The target is small ribosomal subunit protein bS18.

Target sequence: MSEEATTSTAPGAPVGNGPARRPFFRRRKVCPFSGAGSPKIDYKDVKLLQRYISERGKIVPSRITAVSQKKQRELAKAIKRARFLALLPYVVK

Starting binder: GGDEEEGREVTSKEFKAYLKENGRYESLERSLKRKAKTSPFVARVYKNFKKVVTDPSFSFKKSDKEEYMNLFIDIVNSQ

This is the structural model for those sequences.
């Protein structure tokens, strides 16, 4: 009896939507600012900040970005400072 | 005004006076202007600095006054 790949299914739960659970590596479950080698939140790093701002200029919710609550506060402060300094360009797209 | 609430705004004229009272206006203006010649990043900051101290339509929260002065100082010191 050879079974491979039973890791996607918990014992005792025979049904699961196995294929849909990992269509792409959904690696955004971890805060991108945590851990060694992670980028620092810095108001001067405009390209970094722009990744977390929507086209309408709102900060992308942490539910979407996986940013921790602590880092979300730091991100919001950095964005506020960058906006005051006019470092964040107005982007229509 | 006759507004006693927190969150009163600071105008460009008031911010310029604040920088002068702290002995920072001339040094910041000179340093930002000089560094703007060699750094596009500082050139954008200097353009904004001139706007926030001269544009009569510009204002911001009074509670942010010191923080925003320190941002300009930080940029001069780091760039």
């Amino acid at each position: 009896m050879s079974e491979e790949a039973t890791t996607s299914t918990a014992p005792g739960a025979p049904v699961g939507n196995g294929p849909a659970r990992r269509p792409f590596f959904r690696r955004r479950k971890v805060c991108p600012f945590s851990g060694a080698g992670s980028p620092k939140i810095d108001y001067k790093d405009v390209k970094l900040l722009q990744r977390y701002i929507s086209e309408r200029g709102k900060i992308v919710p942490s539910r979407i970005t996986a940013v921790s609550q602590k880092k979300q506060r730091e991100l919001a402060k950095a964005i506020k400072r960058a906006r005051f300094l006019a470092l964040l360009p107005y982007v229509v797209k | 005004g006759g507004d006693e609430e927190e969150g009163r705004e600071v105008t460009s004229k008031e911010f310029k006076a604040y920088l002068k009272e702290n002995g920072r206006y001339e040094s910041l203006e000179r340093s930002l202007k000089r560094k703007a010649k060699t750094s596009p990043f500082v050139a954008r900051v200097y353009k904004n600095f001139k706007k926030v101290v001269t544009d009569p339509s510009f204002s911001f929260k009074k509670s942010d006054k010191e923080e925003y002065m320190n941002l300009f100082i930080d940029i001069v010191n780091s760039q």

Every structure and change in binding described here comes from prediction, with nothing measured in the lab.

## Round 1: Asp64 and Glu67

What does D64R+E67Q do? In the starting design, our current lead, Asp64 and Glu67 on helix 4 form salt bridges with the target's Lys80 and Arg81, respectively.

The pair is computed to be strongly unfavorable, leaving no reliable bound structure. Removing negative charge and adding positive charge opposite a basic patch probably turns attraction into repulsion.

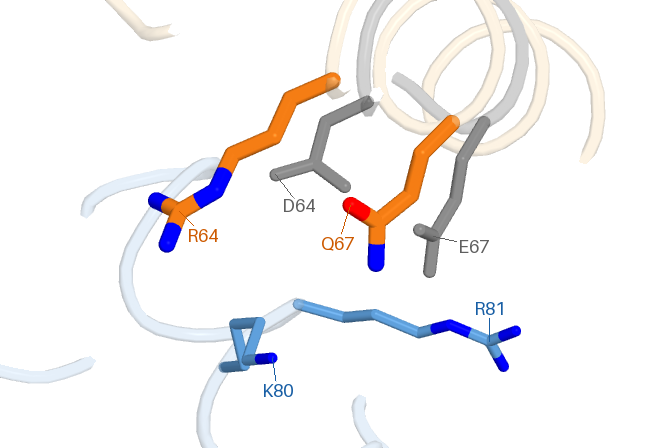
D64R+E67Q beside the target's Lys80 and Arg81, with old side chains in gray, new ones in orange and target residues in blue. The close-ups each come from a single predicted structure, whose polar contacts are dashed; the text counts only contacts that most of the models share.

## Round 2: Asn48 and Tyr68

How does N48R+Y68K fare? The binder's Asn48, on helix 3, hydrogen-bonds to the backbone of target Phe84 and touches Leu85 and Ala86. Tyr68, on helix 4, rests against that same Phe84.

The change is computed to be roughly neutral, so the lead stays. Arg48 keeps the asparagine's contacts and also leans on Phe84. Lys68 still reaches Phe84 but brings a like charge near target Lys80, and binder Asp74 loses its polar contacts. Gains and losses may cancel.

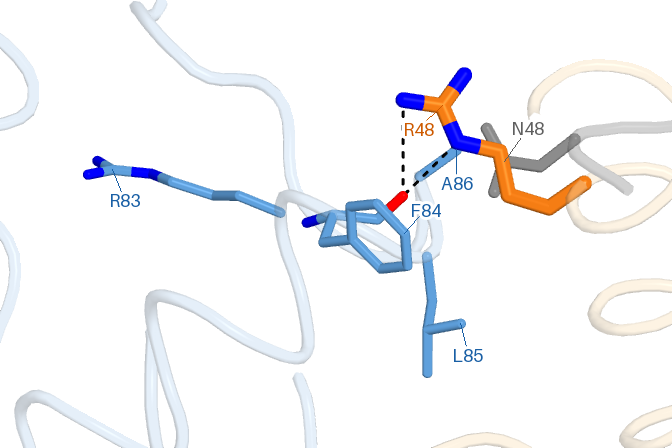
N48R with target residues Arg83, Phe84, Leu85 and Ala86.

## Round 3: Val45 and Phe60

What about V45A+F60Y? Val45, on binder helix 3, only grazes the target's Leu85 and Leu87, while Phe60, on strand 2, sits against target Phe84.

Compared with the lead, this is computed to be unfavorable. Ala45 brushes only Leu85, and Tyr60 makes no lasting contact. A smaller side chain and an added hydroxyl may weaken the greasy surface facing the target.

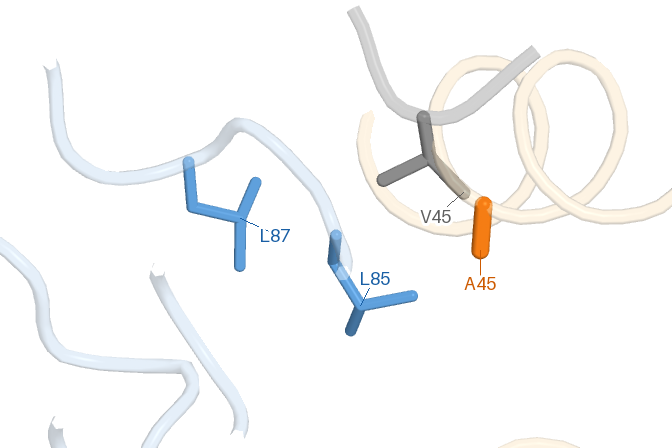
V45A near the target's Leu85 and Leu87.

## Round 4: Phe41 and Tyr68

Where does F41W+Y68I take the design? Phe41, on binder helix 3, lies against the target's Lys44 and Leu87, and Tyr68 contacts target Phe84.

The result is computed to be sharply unfavorable, and the binder cannot be placed with confidence. Tryptophan could be too bulky, or branched isoleucine a poor substitute for a flat ring, but no contacts are available to settle it.

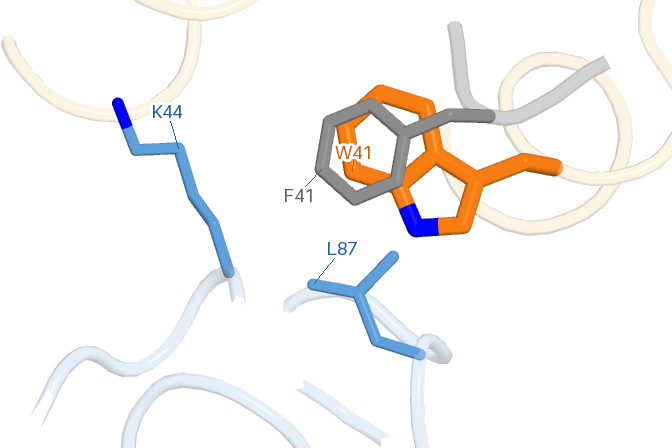
F41W next to the target's Lys44 and Leu87.

## Round 5: Arg44 and Phe58

What happens with R44E+F58W? The binder's Arg44, on helix 3, hydrogen-bonds to the backbone of target Ala86 and Leu87. Phe58 reaches from a loop to target Phe84.

These swaps are computed to be unfavorable, with no dependable binding geometry. Glutamate cannot donate hydrogen bonds to backbone carbonyls as arginine can, which is a plausible cost, though the larger ring at 58 may also matter.

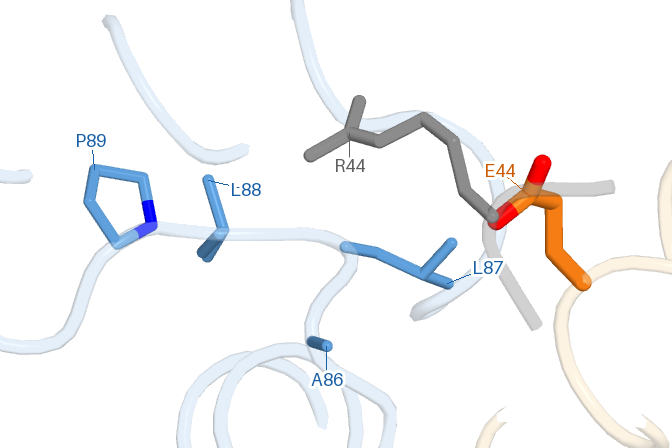
R44E with the target's Ala86, Leu87, Leu88 and Pro89.

## Round 6: Phe41 and Phe60

How does F41P+F60Y compare with the lead? Binder Phe41 touches the target's Lys44 and Leu87, and Phe60 touches target Phe84.

It is computed to be unfavorable. Tyr60 holds on to Phe84 this time, but Pro41 has no stable contact. Binder Phe58 leaves Phe84, and binder Ile75 shifts from the target's Tyr43 and Leu85 to Lys44. Proline may disturb helix 3 as well as removing a ring.

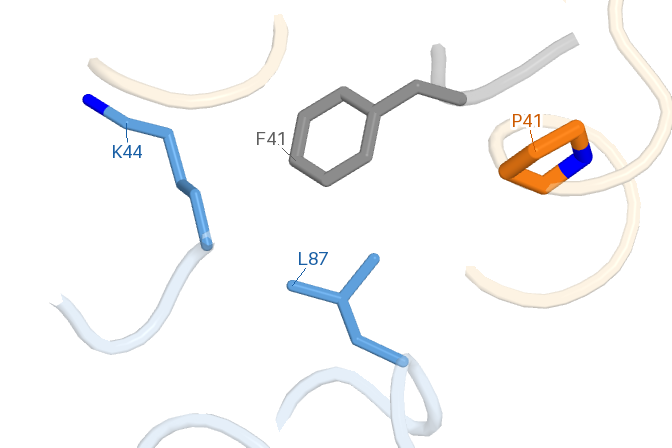
F41P beside target residues Lys44 and Leu87.

## Round 7: Val52 and Ser78

What comes of V52I+S78I? Val52, on binder helix 3, nestles against target Phe84. Ser78, at the end of helix 4, just skims target Lys44.

The combination is computed to be unfavorable. Ile52 still meets Phe84, while Ile78 finds no regular partner. Binder Glu67 gains a salt bridge to target Lys80, and binder Asp74 loses its bridge to Lys44. These contacts offer no clear explanation.

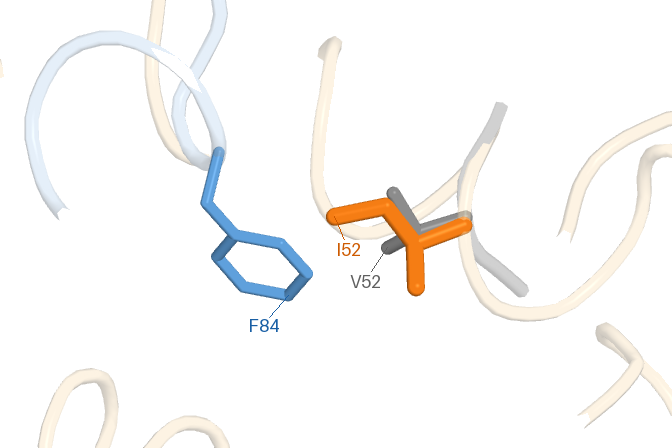
V52I against the target's Phe84.

## Round 8: Val52 and Tyr68

What is the effect of V52L+Y68W? Both original binder residues lie against the target's Phe84.

Enlarging them is computed to be unfavorable. Leu52 keeps that contact and Trp68 spreads across the target's Lys80, Arg81 and Phe84, but binder Asp74 again loses its salt bridge. Broader contact is no guarantee of a better fit, and the space around Phe84 may already be well filled.

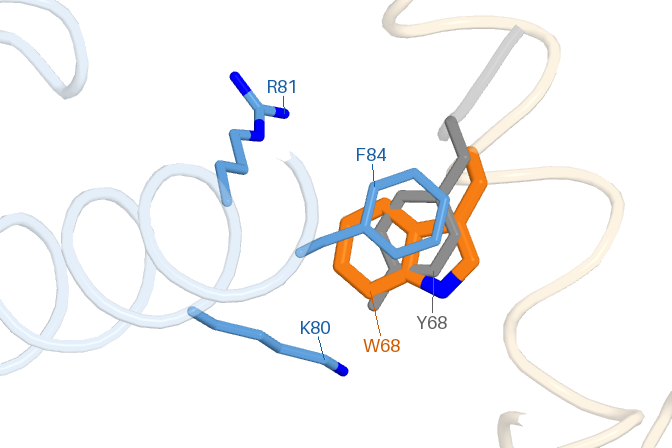
Y68W with the target's Lys80, Arg81 and Phe84.

## Round 9: Leu71 and Ser78

How does the design respond to L71E+S78A? Leu71, on binder helix 4, sits among the target's Tyr43, Arg81 and Leu85. Ser78 makes only glancing contact with target Lys44.

The outcome is computed to be heavily unfavorable, with no trustworthy complex. Burying a charge in leucine's place is the likelier problem, even with Arg81 nearby, although neither swap is tested alone.

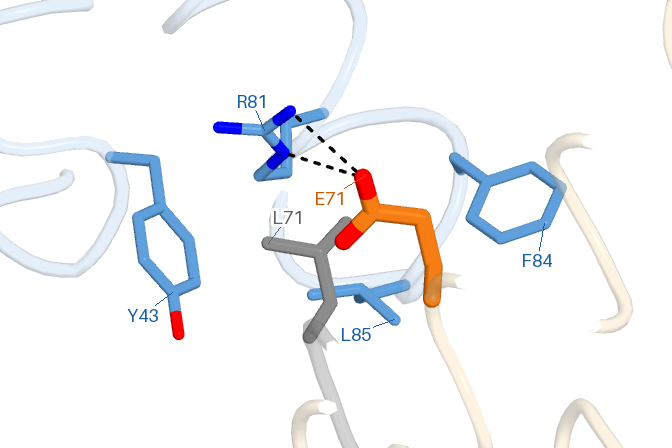
L71E among target residues Tyr43, Arg81, Phe84 and Leu85.

## Round 10: Val52 and Tyr68

What does V52Y+Y68H bring? The binder's Val52 and Tyr68 both help surround target Phe84.

This version is computed to be unfavorable, and its placement on the target is uncertain. Tyrosine may crowd position 52, in keeping with the results for isoleucine and leucine, while histidine offers a smaller, more polar ring at 68.

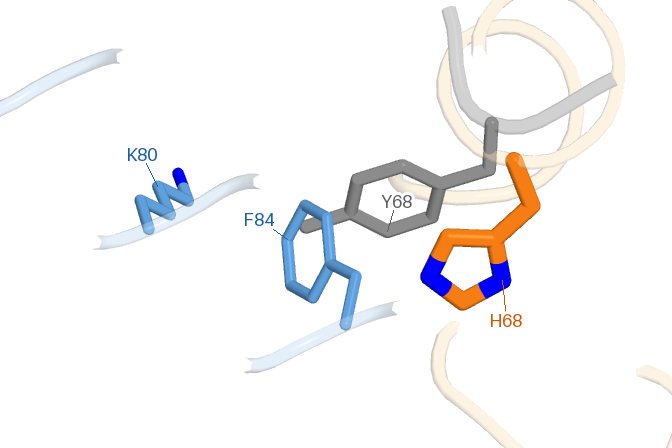
Y68H near the target's Lys80 and Phe84.

## Round 11: Asn48 and Glu67

What follows from N48R+E67D? Binder Asn48 hydrogen-bonds to the target's Phe84 backbone and touches Leu85 and Ala86. Glu67 pairs with target Arg81.

Together they are computed to be favorable, and this becomes the current lead. Arg48 keeps its hydrogen bond and lies along Phe84, Leu85 and Ala86. Asp67 forms salt bridges with target Lys77 and Arg81, though binder Asp74 loses its polar contacts. Arginine's reach and a repositioned negative charge could both help. Since N48R also appears in the neutral round 2, its partner swap seems to matter.

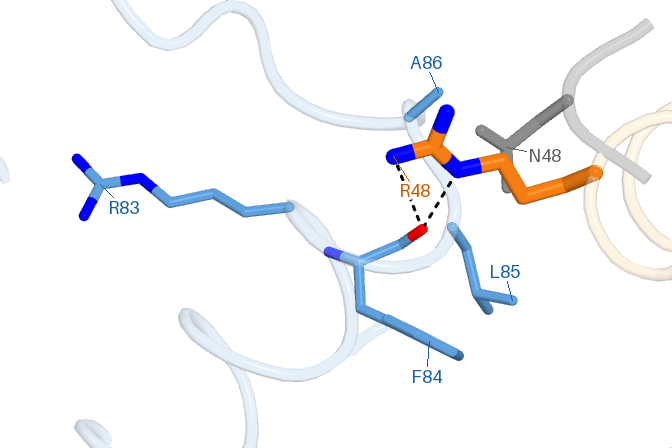
N48R alongside the target's Arg83, Phe84, Leu85 and Ala86.

## Round 12: Arg48 and Tyr68

How does R48F+Y68K affect the new lead? Binder Arg48 hydrogen-bonds to the target's Phe84 backbone, and Tyr68 leans on Phe84.

The pair is computed to be very unfavorable, yielding no convincing bound arrangement. Lys68 was tolerated alongside Arg48 in round 2, so suspicion falls on phenylalanine, whose side chain cannot donate a hydrogen bond.

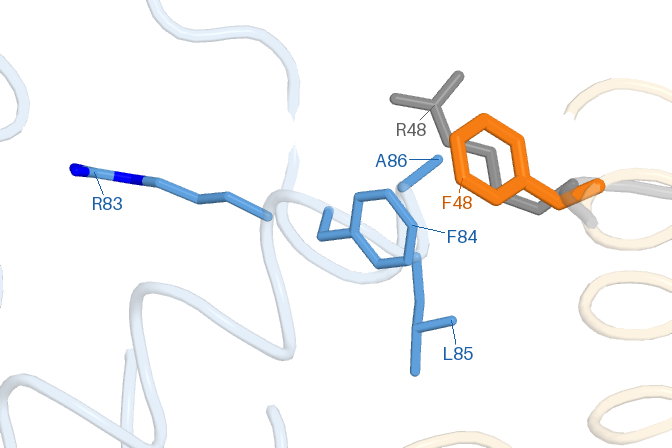
R48F with target residues Arg83 through Ala86.

## Round 13: Asp64 and Ile75

What changes with D64S+I75E? On binder helix 4, Asp64 forms a salt bridge with target Lys80, and Ile75 touches target Tyr43.

The swaps are computed to be unfavorable. Ser64 retains a hydrogen bond to Lys80, while Glu75 hydrogen-bonds to Tyr43 and pairs with target Lys44. These new links apparently do not repay the lost charge at 64 and the lost hydrophobic surface at 75.

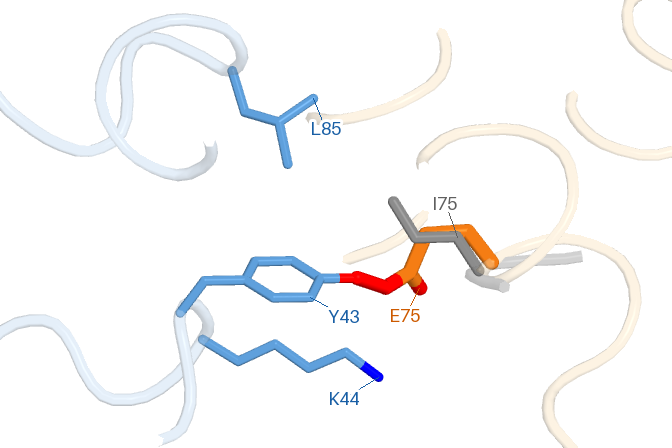
I75E near the target's Tyr43, Lys44 and Leu85.

## Round 14: Arg44 and Arg48

What does R44I+R48L do? These binder arginines hydrogen-bond to the target's backbone, Arg44 at Ala86 and Arg48 at Phe84.

Replacing them is computed to be strongly unfavorable. Ile44 hardly reaches target Leu85, and Leu48 touches Phe84 and Leu85 without a hydrogen bond. Binder Phe58 and Phe60 also lose Phe84. The arginines probably anchor helix 3 in a way that hydrocarbon side chains cannot.

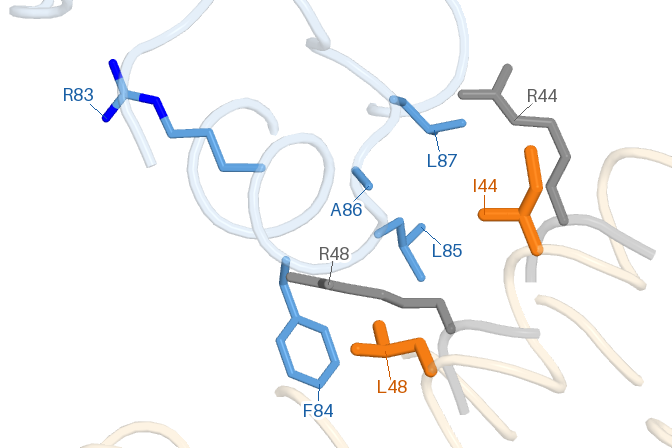
R44I+R48L facing the target's Arg83 through Leu87.

## Round 15: Asp3 and Ile75

How does D3G+I75Y turn out? Asp3, in a loop near the binder's N-terminus, has no persistent target contact. Ile75 rests on target Tyr43.

This is computed to be favorable, and both swaps enter the current lead. Tyr75 makes a backbone hydrogen bond with Tyr43 and lies against the target's Lys44, Leu85 and Leu87. Binder Arg44 and Val45 gain contacts with Leu87, and Asp74 regains its hydrogen bond to Tyr43, while Phe41 loses its contacts. Gly3 stays off the interface, so tyrosine's polar-tipped ring is the likelier contributor, though it is not tested alone.

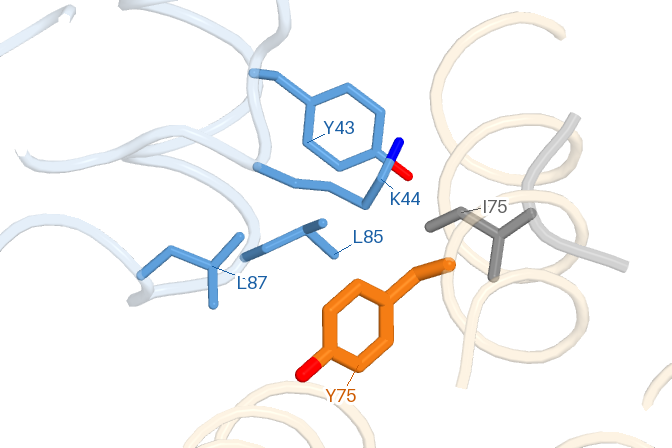
I75Y with the target's Tyr43, Lys44, Leu85 and Leu87.

## Round 16: Asp74 and Tyr75

What about D74F+Y75F? On binder helix 4, Asp74 hydrogen-bonds to target Tyr43 and pairs with Lys44. Tyr75 bonds to Tyr43 and touches Lys44, Leu85 and Leu87.

Against the lead, the change is computed to be unfavorable. Phe74 only brushes Tyr43, and Phe75 touches Tyr43 and Lys44 but loses the hydrogen bond and the leucines. This corner seems to need polar groups as well as a ring.

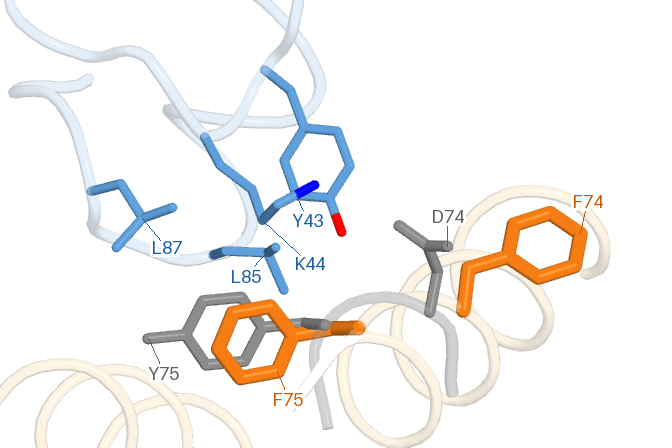
D74F+Y75F beside target residues Tyr43, Lys44, Leu85 and Leu87.

## Round 17: Arg48 and Asp64

What happens under R48V+D64P? Binder Arg48 now hydrogen-bonds to the backbone of target Arg83 and Phe84, and Asp64 pairs with target Lys80.

The effect is computed to be severely unfavorable, and no credible complex emerges. Valine cannot make arginine's hydrogen bonds, while proline removes a charge and may strain helix 4. Either could be responsible.

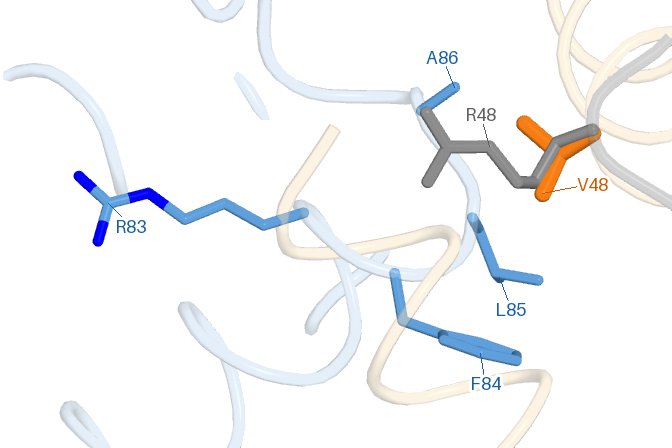
R48V, with the variant laid onto the earlier design's pose, near the target's Arg83 through Ala86.

## Round 18: Arg48 and Asp67

Where does R48M+D67E leave things? Binder Arg48 bonds to the backbone of target Arg83 and Phe84 and touches Leu85 and Ala86. Asp67 pairs with target Arg81.

The variant is computed to be unfavorable. Glu67 preserves the salt bridge, but Met48 touches only Phe84, which binder Phe58 no longer reaches. Methionine has much of arginine's length, so the missing hydrogen-bonding tip is a likely cause.

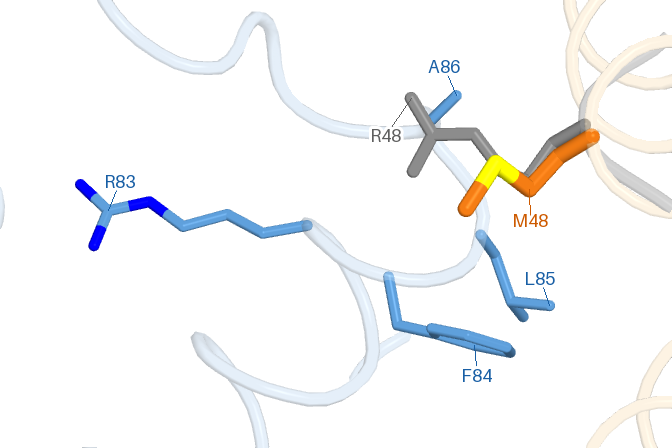
R48M next to the target's Arg83, Phe84, Leu85 and Ala86.

## Round 19: Arg48 and Tyr75

How does R48V+Y75N fare? Binder Arg48 holds the target's backbone at Arg83 and Phe84, while Tyr75 engages target Tyr43, Lys44, Leu85 and Leu87.

This pairing is computed to be strongly unfavorable. Val48 touches Phe84 and Leu85 without hydrogen bonding, and Asn75 has only a hydrogen bond to Tyr43. Binder Arg44 also loses its bond to Leu87. Each swap seems to supply just part of what the original residue offered.

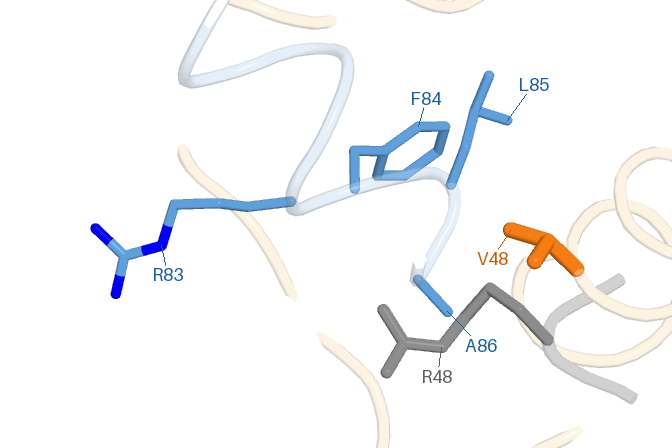
R48V opposite target residues Arg83 through Ala86.

## The resulting design

The best design is the lead from round 15, carrying D3G+N48R+E67D+I75Y. Its interface is confidently modelled, and its predicted binding is far better than the starting design's.

Final binder: GGGEEEGREVTSKEFKAYLKENGRYESLERSLKRKAKTSPFVARVYKRFKKVVTDPSFSFKKSDKEDYMNLFIDYVNSQ

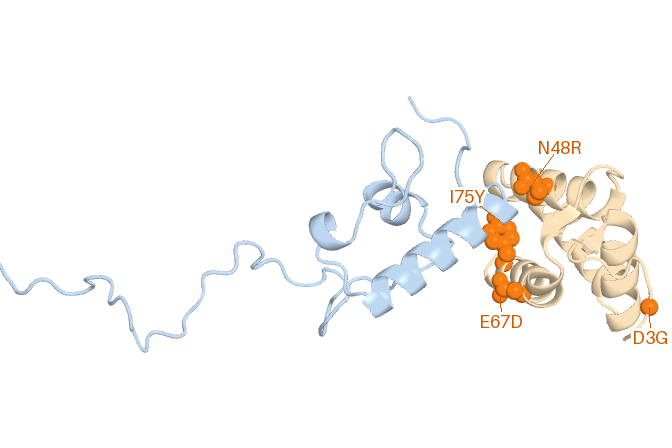
The whole final complex, with the target in pale blue, the binder in pale orange and side chains that differ from the start as orange spheres.

## What this target wants

The predictions favor a close hydrophobic fit around the target's Phe84 and Leu85, supplied by binder Val52, Phe58, Tyr68, Leu71 and Phe72, with Val45 against target Leu87. Variants with extra bulk at 52 or 58, or a charge at 71, all fare worse, although swaps always come in pairs and individual blame is uncertain.

They also favor hydrogen-bond donors aimed at the target's backbone from Arg83 to Leu87, a job done by binder Arg44 and Arg48. Every variant with a hydrophobic residue at 48 loses ground. Acidic side chains at binder positions 64, 67 and 74 suit the target's Lys80, Arg81 and Lys44, and tyrosine at 75 combines hydrogen bonding to target Tyr43 with contact on the nearby leucines.

For better predicted binding, avoid stripping negative charge from opposite the basic patch, putting proline into the contact helices, or trading hydrogen-bonding side chains for purely greasy ones.